User: What is the target, and where does the binder sit? Here are the sequences.

Target: MSGNKLLVDTNILIYFLKGESTVVEFLKDKEIFISFITELELLVFPTNNISEETLIKSLIANCRIIQYNEEIKKLTIEIRRNTKVKLPDSIVAATSIFLSIPLVSADKGFSRLKLGNTLIMDLG

Starting nanobody: EVQLLESGGGLVQAGDSLRLSCAASGRTEGIYATGWFRQAPGKEREFVAAIIVFGGSTYYADSVKGRFTISRDNAKNTVYLQMNSLKPEDTAIYYCAASTRLPLSDVTRPSAYDYWGQGTQVTVSS

In silico complex, binder last:
């Protein structure tokens, strides 16, 4: 494992912004990577005011964003063709495999992938 | 830079209510969470309540749950602590605190907060 490096999906980061203690403690002192898909999902996430928009942008600025590339594309196609995982989630899973770092998610659907290392958080 | 000013403290009798206010000024759009802490003589500062800007989630110490309510008025950049059914053991200096750091730390710990008010005294007589 790459030590303290994690790829984190959108829902985990929303729990993080909301201060959920399990997520906050788990991500403490970690280097956080996100897919460009996750960046987009965060930027379009519905917010109630400018302060929440500012917090999302600050969070993104503290993450390492992984852009589309040909290897992620090939991995995404393989995942999408061989599983029932939908395209955005296939891109996220492919990014984790490309980086060889764990994917942290609350979506149990990722656990059915037998590729890479996925850490599922049960947050209720 | 953020400045916090508490108000609303005073001397009340057991069973009474008080509302504390924490007015924030300066770069208030950078505030991600606001908390209330209290310190009685000879004791360490303890967590009372916190409110998270994102989503508005609230957190309370067990000793005040059901009696105290934290709320935020976004238009006034002010956080309130409504303290009902006050007890002599609620006597303390109450401090407002703000966190402007991401990633957001455990909001029940004083180390999560980088700006602090001067405090306001609440005294509850029996």

Expert: The target is a VapC family toxin from a type II toxin-antitoxin system in Bacteroidota. The site is largely helical, mixing hydrophobic residues such as F16, L17, L55 and L59 with charged ones such as K18, E25 and E52. Every structure and outcome here is a computer prediction, with nothing measured. Numbering runs sequentially along each chain, without an antibody scheme.

Each candidate is compared with the parent, the best design so far. Swaps are always in the nanobody.

User: What happens with F54→L in CDR2 and P103→G in CDR3?

Expert: Predicted affinity falls. In the parent, F54 lies against the target's I14, L17, K18, F45, E52 and I56, while P103 touches its F16. The candidate has no reliable pose. Both swaps shrink a contacting side chain, which may cost packing, but their effects cannot be separated.

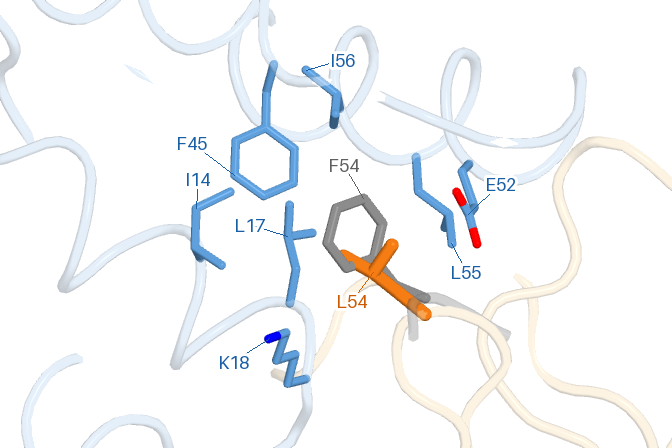
F54→L near the target's L17, K18, F45 and I56, with the old side chain gray, the new one orange and target residues blue. Only one of the repeated predictions is pictured each time, with dashes for its possible hydrogen bonds; a bond that most other predictions lack is treated as absent in the text.

User: And G55→D and S57→G in CDR2, with L102→Q in CDR3?

Expert: Together they lower predicted affinity, and the model cannot place the nanobody confidently. The parent's G55 backbone hydrogen-bonds to the target's E52, S57 grazes its K18, and L102 rests on its S58. An aspartate beside E52 might be repelled, though any of the swaps could be responsible.

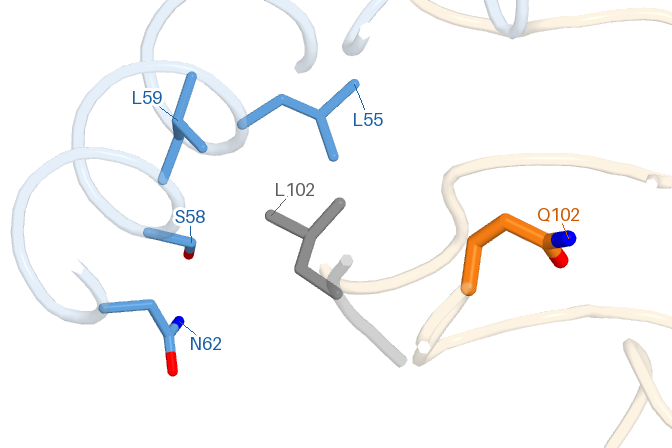
L102→Q, overlaid on the parent's pose, near the target's L55, S58, L59 and N62.

User: What about F54→L with G55→T?

Expert: Predicted affinity drops, again without a trustworthy pose. Leucine offers less surface than the broadly packed F54 ring, and branched threonine may disturb the backbone that G55 presents to the target's E52. Either explanation is only an inference.

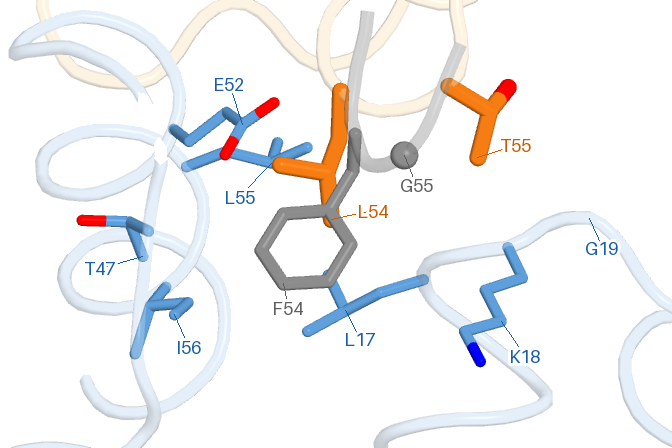
F54→L and G55→T near the target's L17, K18, E52 and I56.

User: How does Y32→L in CDR1 fare with L102→K?

Expert: The pair brings predicted affinity down, so the starting design remains the parent. Its Y32 leans on the target's L55, and its L102 on S58. Losing a ring or bringing charge near this partly hydrophobic helix could hurt, but the pose is too uncertain to tell.

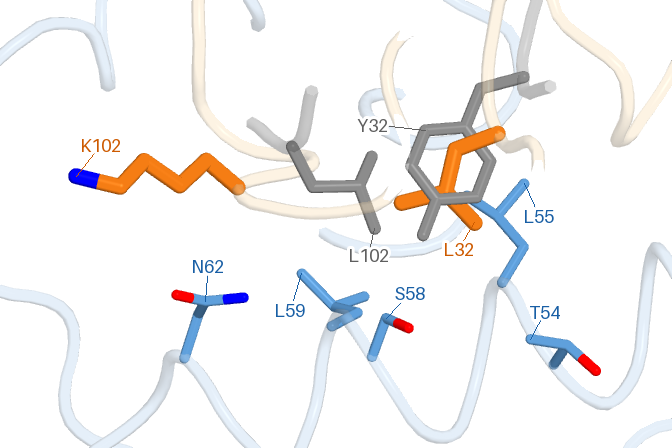
Y32→L and L102→K near the target's T54, L55, S58 and L59.

User: What do L102→F, P103→W and S105→G do in CDR3?

Expert: Predicted affinity rises sharply, and this candidate becomes the parent. Where L102 rested on the target's S58, F102 also reaches F16, L59 and N62. W103 extends beyond proline's contact with F16 to the target's L13, L27, I32, L59 and C63, and forms a backbone-to-backbone hydrogen bond with D29. G105 only skims the surface, much as serine did.

Elsewhere, the nanobody's D106 gains a hydrogen bond involving backbone with the target's E25, although their like charges sit close, and F54 loses the target's I14. Large rings covering a hydrophobic patch plausibly explain the gain, but the swaps share the credit.

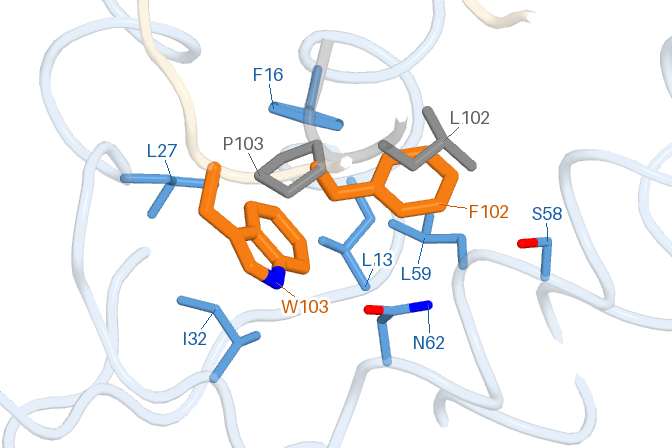
P103→W and L102→F near the target's L13, F16, L27, I32 and L59.

User: What comes of L104→T with G105→P?

Expert: There is a steep fall in predicted affinity, and no dependable pose. The parent's L104 brushes the target's K28, and G105 skims V24, E25 and K28, so lost contacts explain little. Proline restricts the backbone and might distort the loop carrying W103, though threonine could contribute too.

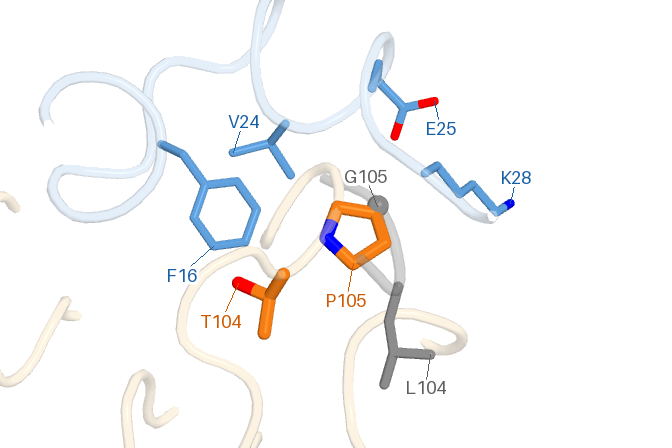
G105→P and L104→T, overlaid on the parent's pose, near the target's V24, E25 and K28.

User: And F102→L alone?

Expert: Predicted affinity declines. Leucine keeps the target's F16, S58 and L59 but misses N62. The neighboring W103 picks up N62, yet loses the target's L13 and the backbone bond to D29. This swap isolates position 102, and suggests that phenylalanine helps both by packing and by positioning the tryptophan.

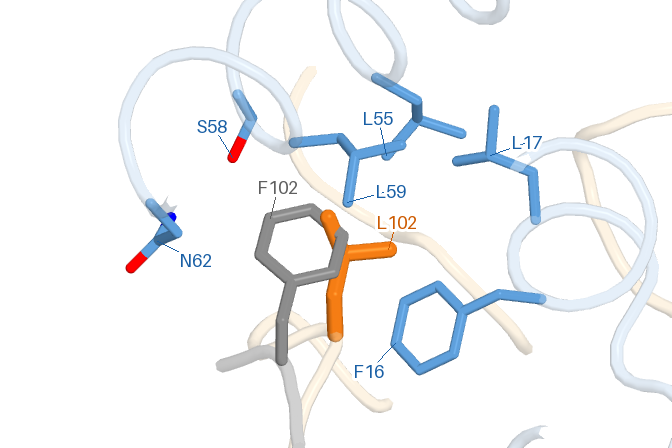
F102→L near the target's F16, S58, L59 and N62.

User: What does S57→R do?

Expert: Predicted affinity holds about steady, so the parent stays. Serine grazes the target's K18, whereas arginine forms a salt bridge with its E20. Such a pair may gain little once the cost of stripping water from both charges is paid.

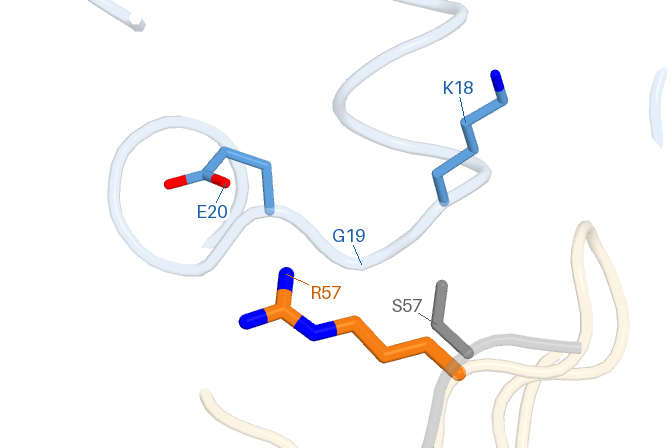
S57→R near the target's K18, G19 and E20.

User: How about G55→A?

Expert: It reduces predicted affinity. Alanine keeps the backbone bond to the target's E52 and adds packing on K18. Other contacts shift both ways: the nanobody's F54 regains the target's I14, but I52 and Y59 lose their contacts with G19, and F102 loses N62. Even a methyl group seems to reseat the loop, perhaps because the backbone here prefers glycine.

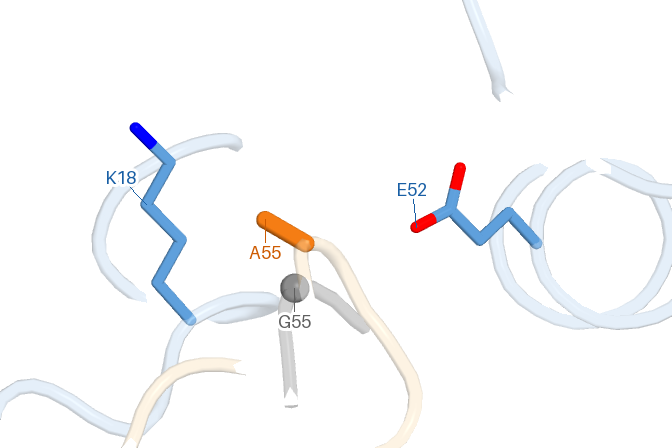
G55→A beside the target's K18 and E52.

User: What follows from I52→Y in CDR2 with D106→E in CDR3?

Expert: Predicted affinity climbs substantially, making this the new parent. Tyrosine lies on the target's K18 and G19, as isoleucine did. Glutamate still packs against the target's E25, with like charges close, and loses the hydrogen bond. Meanwhile the nanobody's V53 gains the target's S51, and S57 bonds to the backbone of K18.

A flat ring may cover the surface at G19 better, but these contacts do not clearly explain so large a gain, and neither swap is isolated.

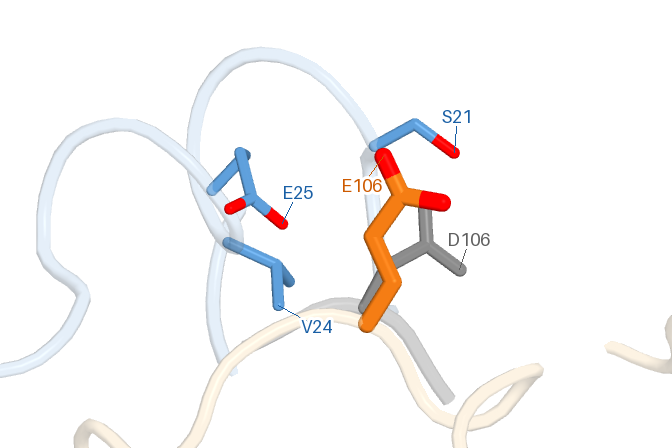
D106→E near the target's S21, V24 and E25.

User: And G55→Y with F102→I?

Expert: Predicted affinity falls a long way. Y55 keeps the bond to the target's E52, packs on K18, F45 and E52, and hydrogen-bonds to the backbone of P46. However, I102 lacks phenylalanine's contacts with the target's L55 and S58, and W103 loses L13 and its bonds to the backbones of D29 and N62. This resembles F102→L, but replacing G55 is also costly on its own with alanine, so both swaps may contribute.

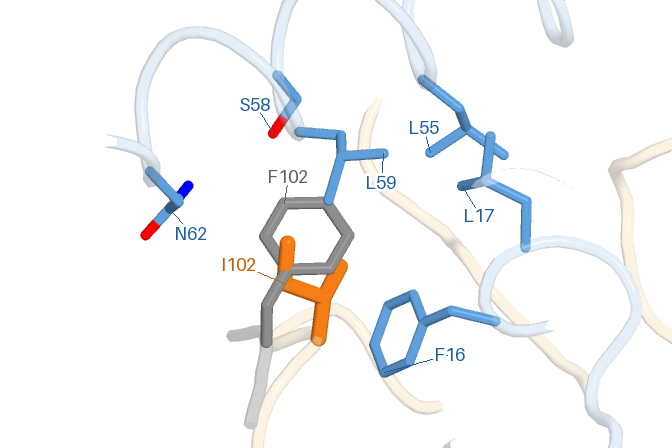
F102→I near the target's F16, L55, S58 and L59.

User: What does S57→R do in the current parent?

Expert: Here predicted affinity rises, and the swap is carried forward. Arginine hydrogen-bonds to the backbone of the target's K18, as serine did, with no salt bridge to E20, and the nanobody's V53 loses the target's S51. The contacts do not explain the gain. The swap's value evidently depends on its surroundings, which now include Y52 and E106.

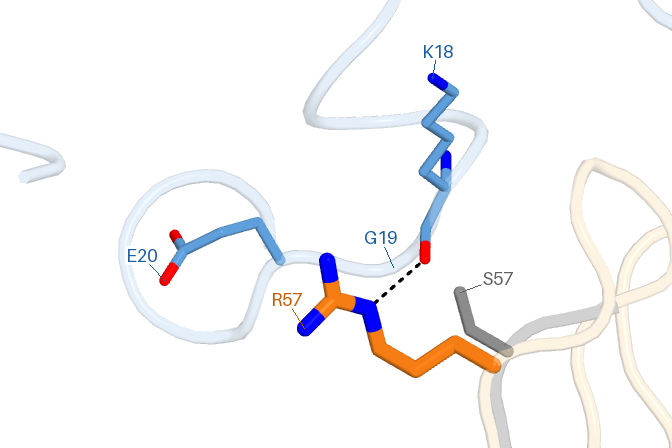
S57→R near the target's K18, G19 and E20.

User: What about Y52→K?

Expert: Predicted affinity plunges, leaving no credible pose. The parent's Y52 rests on the target's G19. Lysine removes that flat surface and could bring positive charge near the target's K18. Since it is the only swap, the position clearly matters to the prediction, though the cause is inferred.

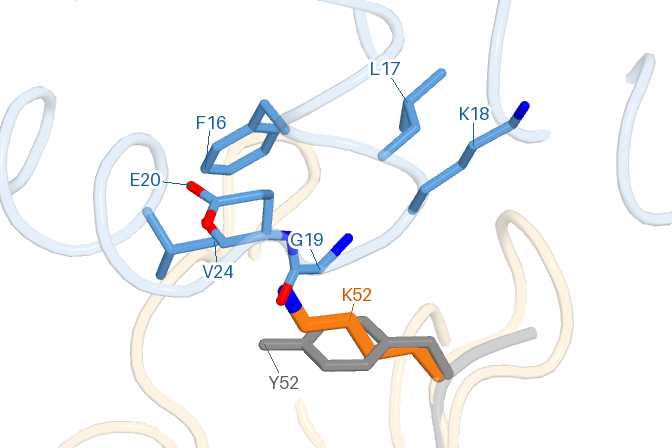
Y52→K, overlaid on the parent's pose, near the target's K18, G19 and E20.

User: And E29→Q in CDR1?

Expert: Predicted affinity is essentially unchanged, and the parent is kept. Glutamate packs on the target's T54, while glutamine only brushes T54 and L55, and the nanobody's Y52 picks up the target's K18. The charge at this position seems to matter little.

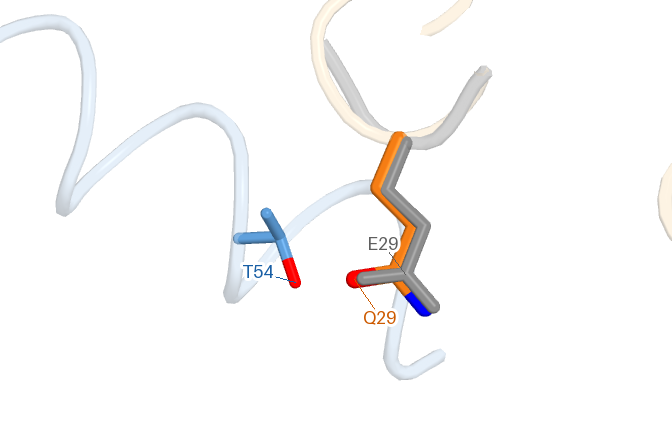
E29→Q beside the target's T54.

User: How do Y52→H, G105→A and E106→D fare?

Expert: They send predicted affinity far down, with no pose to rely on. Histidine offers a smaller, more polar ring to the target's G19. Alanine stiffens a position that skims the target's V24, E25 and K28, and aspartate shortens the side chain packed on E25. Any of these could matter.

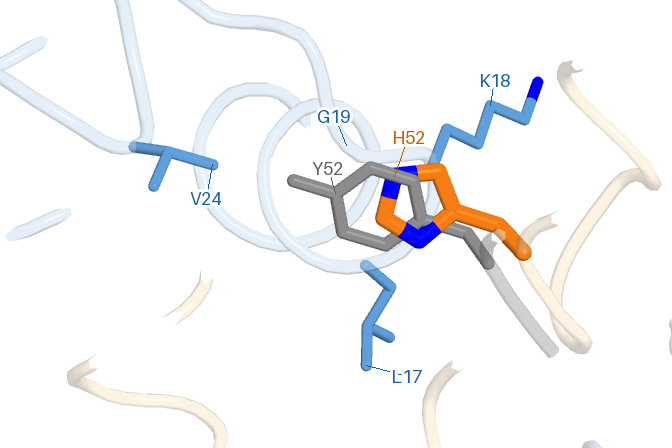
Y52→H near the target's L17, K18, G19 and V24.

User: Which design is best overall?

Expert: The parent carrying I52→Y, S57→R, L102→F, P103→W, S105→G and D106→E. Its predicted affinity is far above the start's, and its modelled interface is confident.

Final sequence: EVQLLESGGGLVQAGDSLRLSCAASGRTEGIYATGWFRQAPGKEREFVAAIYVFGGRTYYADSVKGRFTISRDNAKNTVYLQMNSLKPEDTAIYYCAASTRFWLGEVTRPSAYDYWGQGTQVTVSS

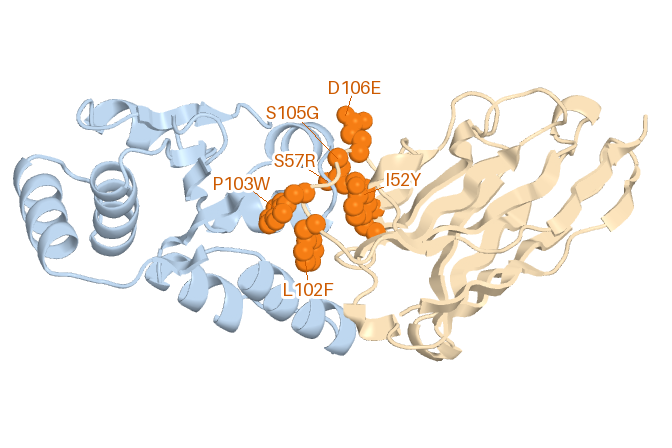
The whole final complex, with the target pale blue, the nanobody pale orange and side chains that differ from the start as orange spheres.

User: So what does this target want from a binder?

Expert: The predictions favor aromatic side chains on its hydrophobic patches. In CDR3, F102 covers the target's F16, S58 and L59, and W103 reaches L13, L27, I32 and C63. In CDR2, F54 packs among the target's I14, L17, F45 and I56, and Y52 lies on G19. Single swaps support F102 and Y52, while the case for F54 and W103 rests on contacts and combined swaps.

Hydrogen bonds to the target's backbone surround that core, from Y32 to F16, R57 to K18 and Y59 to G19. The predictions also favor glycine at the nanobody's position 55 and, less certainly, at 105. They argue against aliphatic replacements for F102, lysine at 52, and enlarging G55, even when that adds contacts. Charge pairing alone is a poor guide: the salt bridge to the target's E20 brings no clear predicted gain, while the best design keeps E106 close to the target's E25, which also pairs with the nanobody's R109.